# Fitting a minibinder to an archaeal DUF59 protein

The binder covered a patch of an archaeal DUF59 domain-containing protein where loops meet helices. A proline, two cysteines, a leucine and a phenylalanine gave this surface a nonpolar stretch, with histidines, arginines and acidic residues nearby.

Target sequence: MKPKKVLAVKRRLTRLIGTWKDPHTEQSLSETSQIQGLEVTETGKVNIAVVPERPHCPCCLFDLRDLRLKITQIKGVTSVEMIVTGVPAAERWTRVLNPQ

Starting minibinder, 84 residues: SKEVEALVEKIAKSAELAKKLFFAQGKRMEKAGILSKKQRKRFERKAKEFIREAEETGNYEDVKEMIRIVFASGMTPAAFKALQ

Structure prediction before any mutation:
């Protein structure tokens, strides 16, 4: 994928994150520190690292599942890996978010 | 523990038990002030859809993981059995 196309994917992703409201605070993800890392590769893979707003809340998990689905629908995105960090059982959250 | 994992499997494969567990957790979160009534009802709709997805695909692994998250949150297996 050409550099201009990667940049276009990054812009679409940044817009989605900037308008995505957290289910508990109703602030956008860009207004919180939930996003810990964000990368778009030349192949259109999105790597995103998140810290859930509430570490034991299944509502946060459902919201992150919805976010991941929306990211997969962005033009130019070929795959999404969403890694949960900074909470107990982060590996379990990550397993649920990234189906095999 | 083997006993807890057997319970997780039993709950995941029963739409009725899975719904009871997730709804009980939603009410628990509402009483604690974590969810509003509107947010609890939205959570319940998503939980029903989540359970239905597992039934349609025959894949219960994600439901099992969610049950484990609920148990880790302080909704113990004993507390859930007491709601029965």
């Amino acid at each position: 994928m050409k550099p201009k196309k990667v940049l276009a994917v990054k812009r679409r992703l940044t817009r989605l994150i900037g308008t995505w409201k957290d289910p508990h605070t109703e602030q956008s993800l860009s207004e919180t520190s939930q996003i810990q890392g964000l990368e778009v590769t030349e192949t259109g893979k999105v790597n995103i690292a998140v810290v859930p707003e509430r570490p034991h809340c299944p509502c946060c998990l459902f919201d992150l599942r919805d976010l991941r689905l929306k990211i997969t629908q962005i033009k130019g995105v070929t795959s999404v890996e969403m890694i949960v960090t900074g909470v107990p059982a982060a590996e379990r959250w990550t397993r649920v978010l990234n189906p095999q | 523990s083997k006993e807890v994992e057997a319970l997780v499997e039993k709950i995941a494969k029963s739409a009725e038990l899975a719904k009871k567990l997730f709804f009980a957790q939603g009410k628990r979160m509402e009483k604690a002030g974590i969810l509003s009534k509107k947010q609890r009802k939205r959570f319940e709709r998503k939980a029903k859809e989540f359970i239905r997805e597992a039934e349609e695909t025959g894949n219960y692994e994600d439901v099992k993981e969610m049950i484990r998250i609920v148990f880790a949150s302080g909704m113990t297996p004993a507390a859930f059995k007491a709601l029965q």

All structures and binding effects here were predicted by a model, and experiments might show something different. Each mutant was made from the working design, the best one up to that point, and compared with it.

## The surface around target Pro58 and Phe62

The first mutant changed binder Phe50 to Asp and Met66 to Tyr. Phe50 had rested against target Phe62 and Arg65, and Met66 against target Pro58, Leu61 and Phe62. Predicted binding was reduced. The complex could not be modelled reliably, and the effects of the two changes could not be separated.

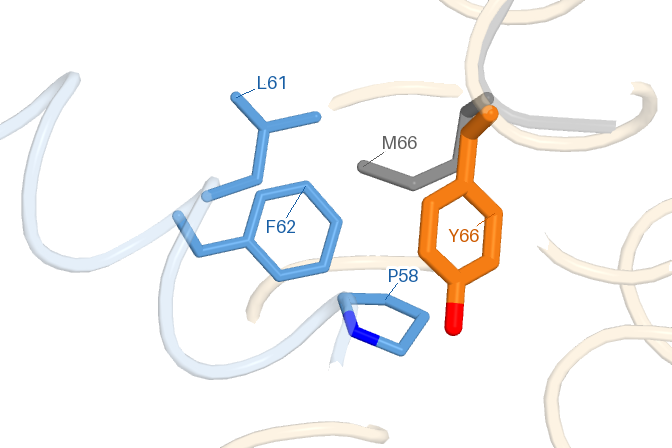
Binder Met66 to Tyr, laid onto the earlier design's pose, with the old side chain gray, the new one orange, and target Pro58, Leu61 and Phe62 blue. These views use one predicted model apiece and draw its polar contacts as dashes; some don't hold up in repeat predictions, and the text doesn't count them.

Binder Phe50 to Glu, made alone, replaced the helix 3 ring that lay on target Phe62 and Arg65. The change was predicted to be harmful. No dependable pose emerged, but any attraction to the arginine apparently failed to make up for the lost aromatic packing.

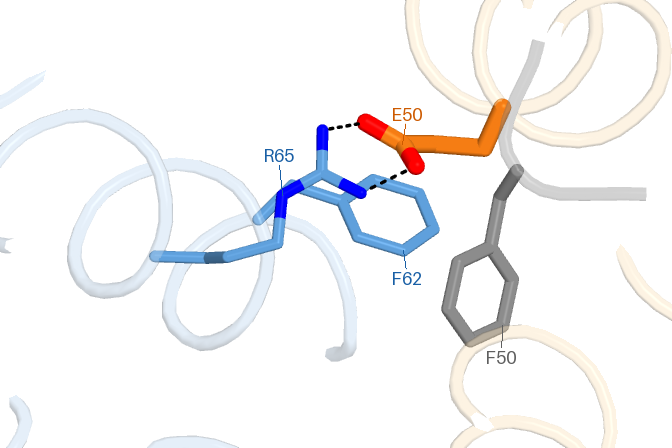
Binder Phe50 to Glu, beside target Phe62 and Arg65.

In binder helix 4, Val70 to Arg altered a residue that only grazed target Pro58. This mutant was expected to be a weaker binder. Its placement was uncertain, though a long, charged side chain was probably hard to accommodate beside the nonpolar proline.

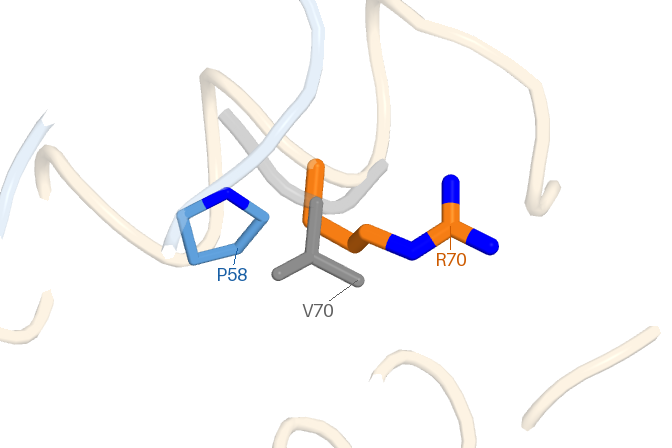
Binder Val70 to Arg, near target Pro58.

Binder Phe43 to Arg came together with Ala47 to Met. Phe43 had covered target Pro58, Cys59 and Phe62, and Ala47 had touched that same phenylalanine. The pair lowered predicted binding. Without a trustworthy structure, burying a charge and crowding the target's ring both remained plausible causes.

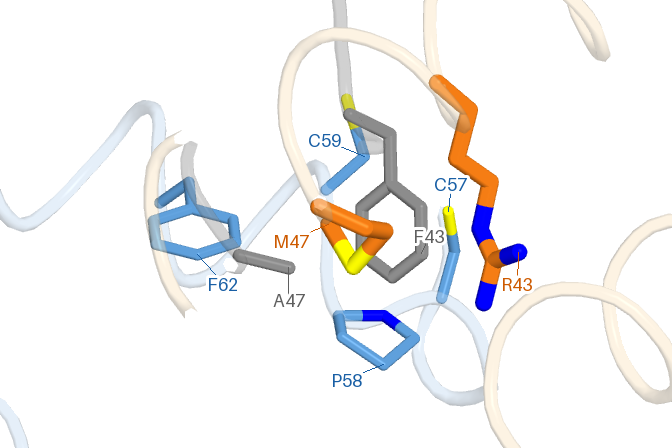
Binder Phe43 to Arg and Ala47 to Met, with target Cys57, Pro58, Cys59 and Phe62.

Binder Lys46 to Phe replaced a side chain that leaned on target Phe62 and formed a salt bridge with target Asp66. The prediction was for weaker binding. The new contacts could not be established, but a rigid ring may have fitted poorly where the flexible lysine had lain.

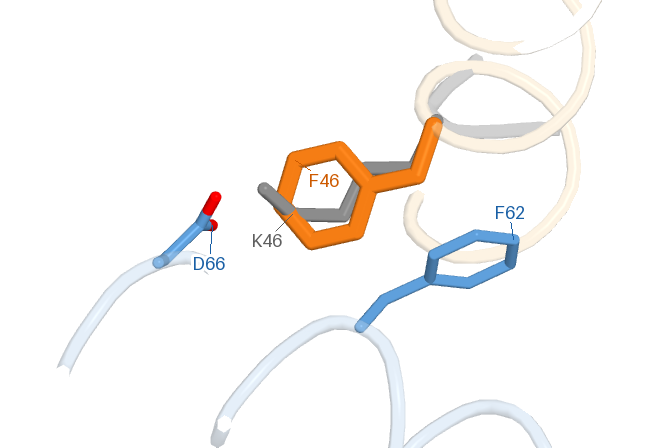
Binder Lys46 to Phe, next to target Phe62 and Asp66.

Still in the starting design, binder Met66 to Ala shortened the side chain that met target Pro58, Leu61 and Phe62. Predicted binding was greatly improved, and this became the working design. Ala66 touched only target Phe62. Elsewhere, binder Gln39 gained hydrogen bonds to target Glu26 and the backbone of target His24, and binder Asp62 gained a salt bridge with target Arg65, although binder Glu65 lost one with target Arg95. The methionine had probably kept the surrounding surfaces from settling together.

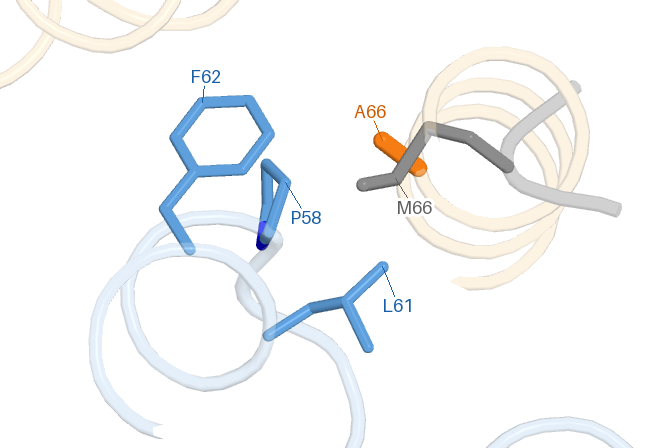
Binder Met66 to Ala, facing target Pro58, Leu61 and Phe62.

## The aromatic face of binder helix 3

The next mutant combined binder Phe50 to Arg with Glu61 to Tyr. Phe50 had sat against target Phe62 and Arg65, while Glu61 had scarcely reached target Val96. Together the changes were predicted to be very harmful. No reliable arrangement was found. Placing a positive charge beside target Arg65 was a likely problem, but the tyrosine could also have contributed.

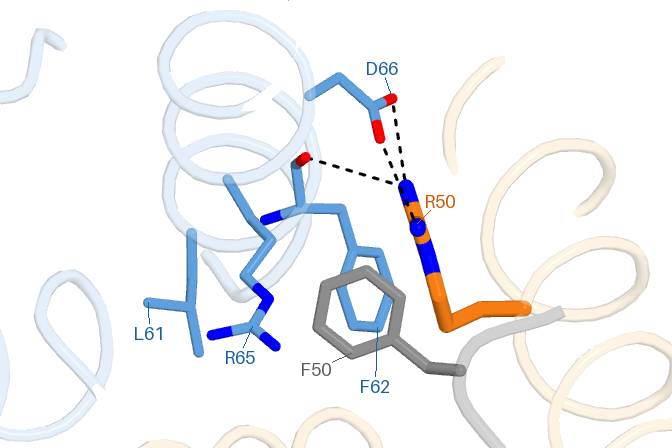
Binder Phe50 to Arg, with target Leu61, Phe62, Arg65 and Asp66.

Binder Phe50 to Tyr added a hydroxyl to the ring contacting target Phe62 and Arg65. Predicted binding fell sharply. Tyr50 kept that packing and made hydrogen bonds to target Asp66 and the backbone of target Phe62. However, binder Leu35 lost contact with target Cys59, and binder Ala47 with target Phe62. Accommodating the hydroxyl may have shifted the binder in this particular design.

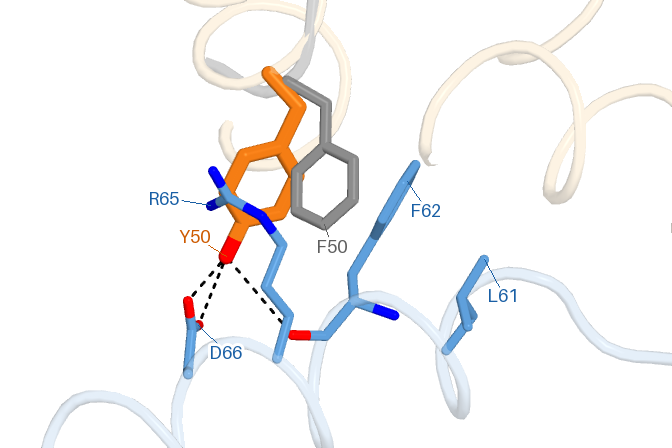
Binder Phe50 to Tyr, among target Leu61, Phe62, Arg65 and Asp66.

Binder Phe43 to Met was paired with Ala47 to Gly, replacing the ring on target Pro58, Cys59 and Phe62 and the methyl group on target Phe62. A much weaker binder was expected. The pose was unresolved, so lost packing and a helix loosened by glycine were only possible explanations.

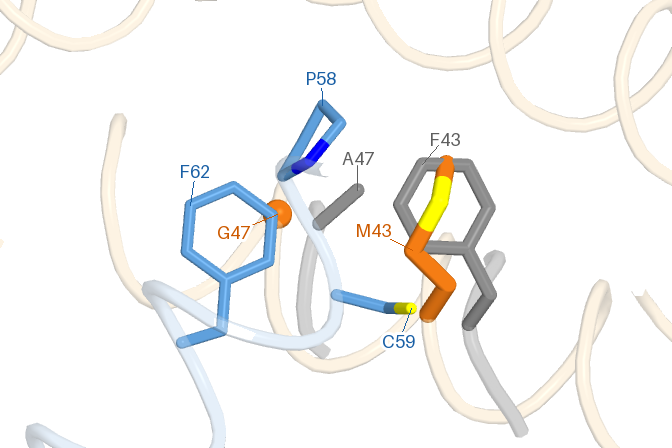
Binder Phe43 to Met and Ala47 to Gly, opposite target Pro58, Cys59 and Phe62.

## Binder helix 4 and the loop near target His24

Binder Asp62 to Glu and Ile69 to Gln were made together. Asp62 had paired with target Arg65, and Ile69 had touched target His56, Cys57, Pro58, Leu61 and Trp93. The combination was predicted to be helpful, and both changes were carried forward. Binder Glu62 kept the salt bridge and reached target Val96, while Gln69 formed a hydrogen bond to the backbone of target His56. Binder Ile34 and Leu35 also gained contacts with target His24. The longer reach or the new backbone bond might have been responsible, but neither was tested alone.

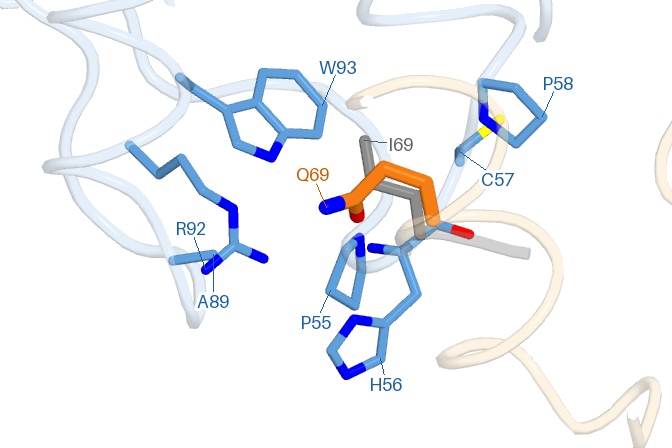
Binder Ile69 to Gln, with nearby target residues including His56, Cys57, Pro58 and Trp93.

Binder Leu35 to Trp enlarged a loop residue lying against target His24. Predicted binding was greatly reduced. Trp35 formed a hydrogen bond with that histidine and touched target Cys59, but binder Ile34 lost both its backbone hydrogen bond to target His24 and its contact with target Arg54. The bulky ring seemed to win its contacts by displacing the loop.

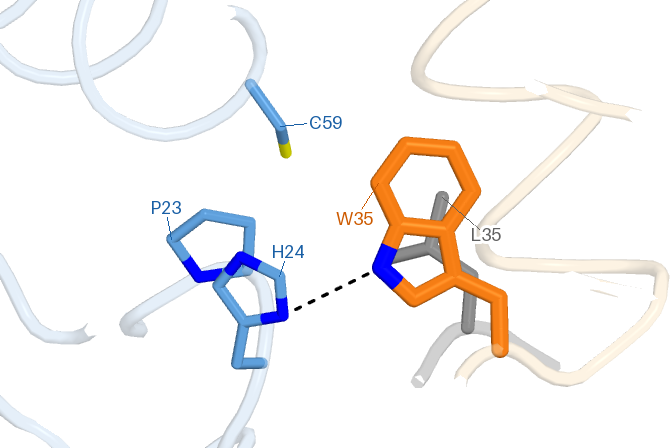
Binder Leu35 to Trp, beside target Pro23, His24 and Cys59.

Binder Glu62 to Leu replaced the acid that touched target Val96 and formed a salt bridge with target Arg65. This mutant was expected to be a stronger binder and became the working design. Leu62 packed against target Leu61, Phe62, Arg65 and Val96. Covering these largely nonpolar surfaces was probably worth more than the salt bridge, whose charged partners can also be satisfied by water.

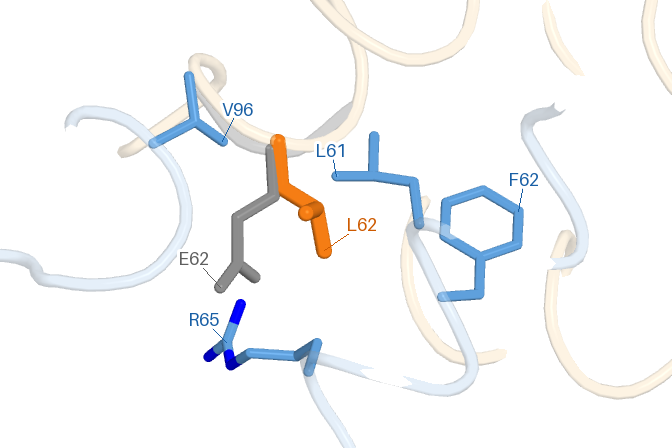
Binder Glu62 to Leu, with target Leu61, Phe62, Arg65 and Val96.

## Polar contacts at target Asp66 and His24

Binder Lys46 to Leu removed the charge that paired with target Asp66. Predicted binding was essentially unchanged, and the lysine stayed. Leu46 lay against target Phe62 and Asp66, and binder Met29 and Leu35 reached target Cys59, but binder Gln39 lost its hydrogen bonds to the target. Gains and losses may have cancelled, and the salt bridge appeared dispensable.

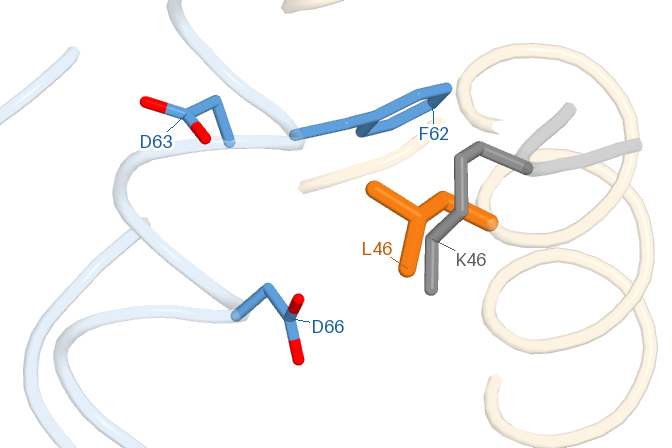
Binder Lys46 to Leu, near target Phe62, Asp63 and Asp66.

Binder Ile34 to Val trimmed a loop residue that touched target Arg54 and bonded through its backbone to target His24. The change was predicted to be harmless but offered no gain, so it was not kept. Val34 preserved both contacts and also packed against the histidine, consistent with a backbone bond that tolerated a similar side chain.

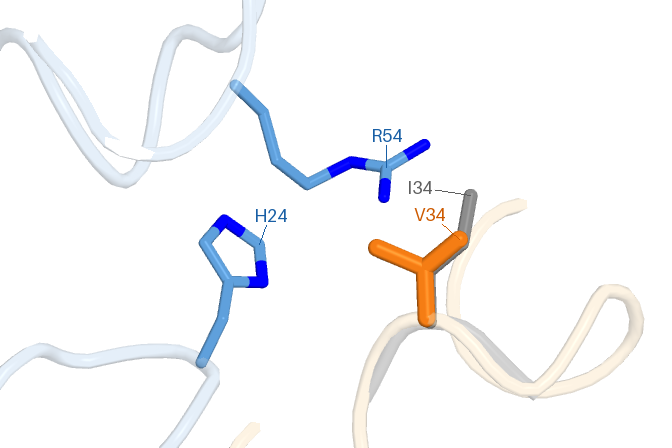
Binder Ile34 to Val, alongside target His24 and Arg54.

Binder Phe50 to Tyr was tried again at the contact with target Phe62 and Arg65, now with Leu62 and Gln69 in the binder. Predicted binding stayed about level, and Phe50 was retained. Tyr50 kept the ring's packing and formed a hydrogen bond to target Asp66, this time with no contacts lost elsewhere. The cost of the hydroxyl seemed to depend on the surrounding design.

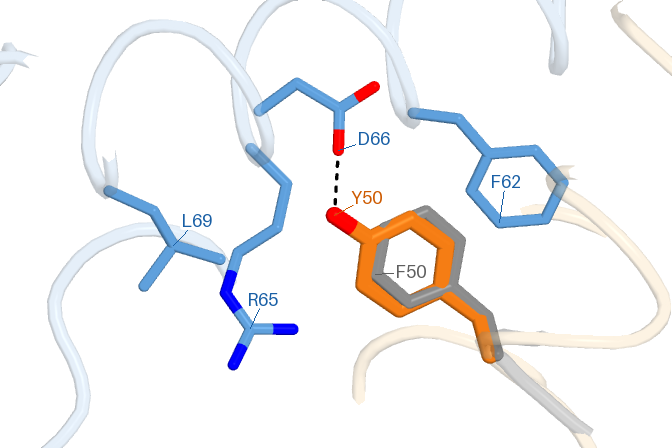
Binder Phe50 to Tyr, with target Phe62, Arg65, Asp66 and Leu69.

## Binder helix 4 against target His56 to Phe62

Binder Gln69 to Met replaced an amide that touched target His56, Cys57, Leu61 and Trp93 and bonded to the backbone of that cysteine. The mutant was expected to bind about equally well, so Gln69 remained. Met69 touched the same residues and added target Pro58, suggesting that nonpolar packing could substitute for the hydrogen bond.

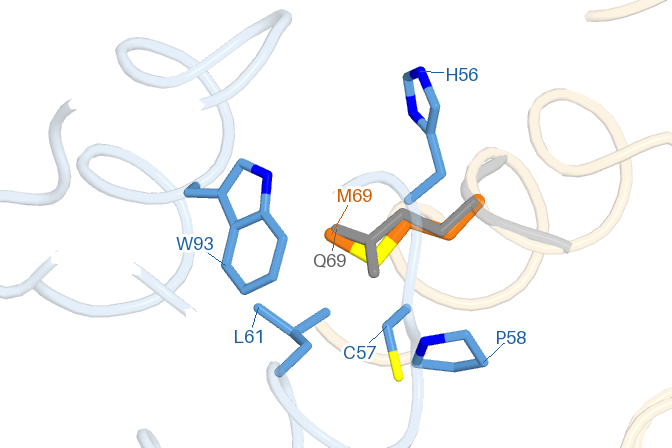
Binder Gln69 to Met, among target His56, Cys57, Pro58, Leu61 and Trp93.

Binder Ala66 to Leu enlarged the side chain resting on target Phe62. The change was predicted to be very harmful. Leu66 reached target Pro58, Leu61 and Phe62, as methionine had. Some contacts formed elsewhere, but binder Phe22 lost target Phe62, and binder Ile34 and Leu35 lost target His24. Bulk at this position again appeared to disturb how the rest of the binder sat.

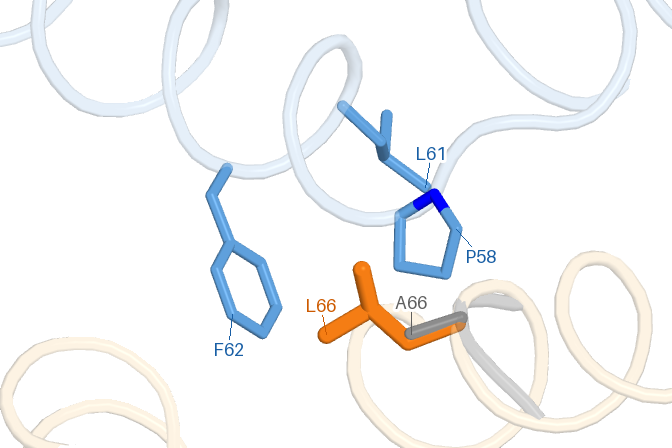
Binder Ala66 to Leu, facing target Pro58, Leu61 and Phe62.

## The whole interface

The best design differed from the start by binder Asp62 to Leu (by way of Glu), Met66 to Ala and Ile69 to Gln. It was expected to be a much stronger binder than the starting design, and its interface was modelled with confidence.

Final sequence: SKEVEALVEKIAKSAELAKKLFFAQGKRMEKAGILSKKQRKRFERKAKEFIREAEETGNYELVKEAIRQVFASGMTPAAFKALQ

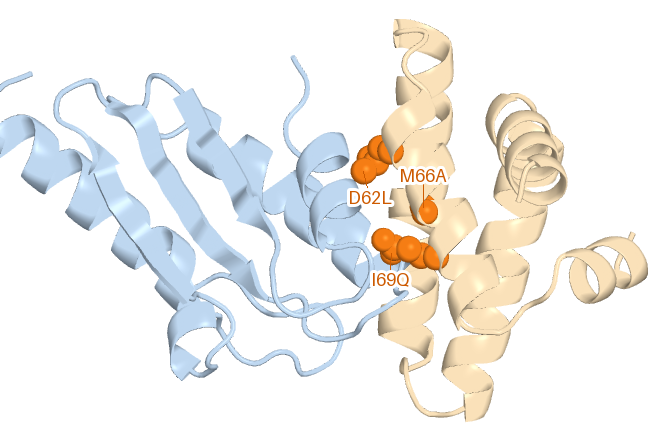
The final complex, with the target pale blue, the binder pale orange, and the side chains that differ from the start as orange spheres.

The predictions favored a binder that enclosed target Pro58, Leu61 and Phe62 in nonpolar side chains without crowding them. On the binder, that meant phenylalanines at 43 and 50, leucine in preference to an acid at 62, and a small alanine at 66. Binder position 69 accepted either glutamine, which bonded to the target backbone, or methionine, which packed there. Around this core, the favored design held the target's Pro23 to Glu26 loop through binder Gln39 and the backbone of residue 34, where isoleucine and valine both served. Lysine and leucine were comparable at binder position 46.

The predictions disfavored larger side chains at binder position 66, tryptophan at 35, phenylalanine at 46 and arginine at 70. Every mutant with a charge at 50 also fared worse, as did both that replaced Phe43 and Ala47 together, and tyrosine at 50 was neutral at best. Extra contacts at a single residue were a poor guide to predicted binding when they came at the expense of its neighbors' fit.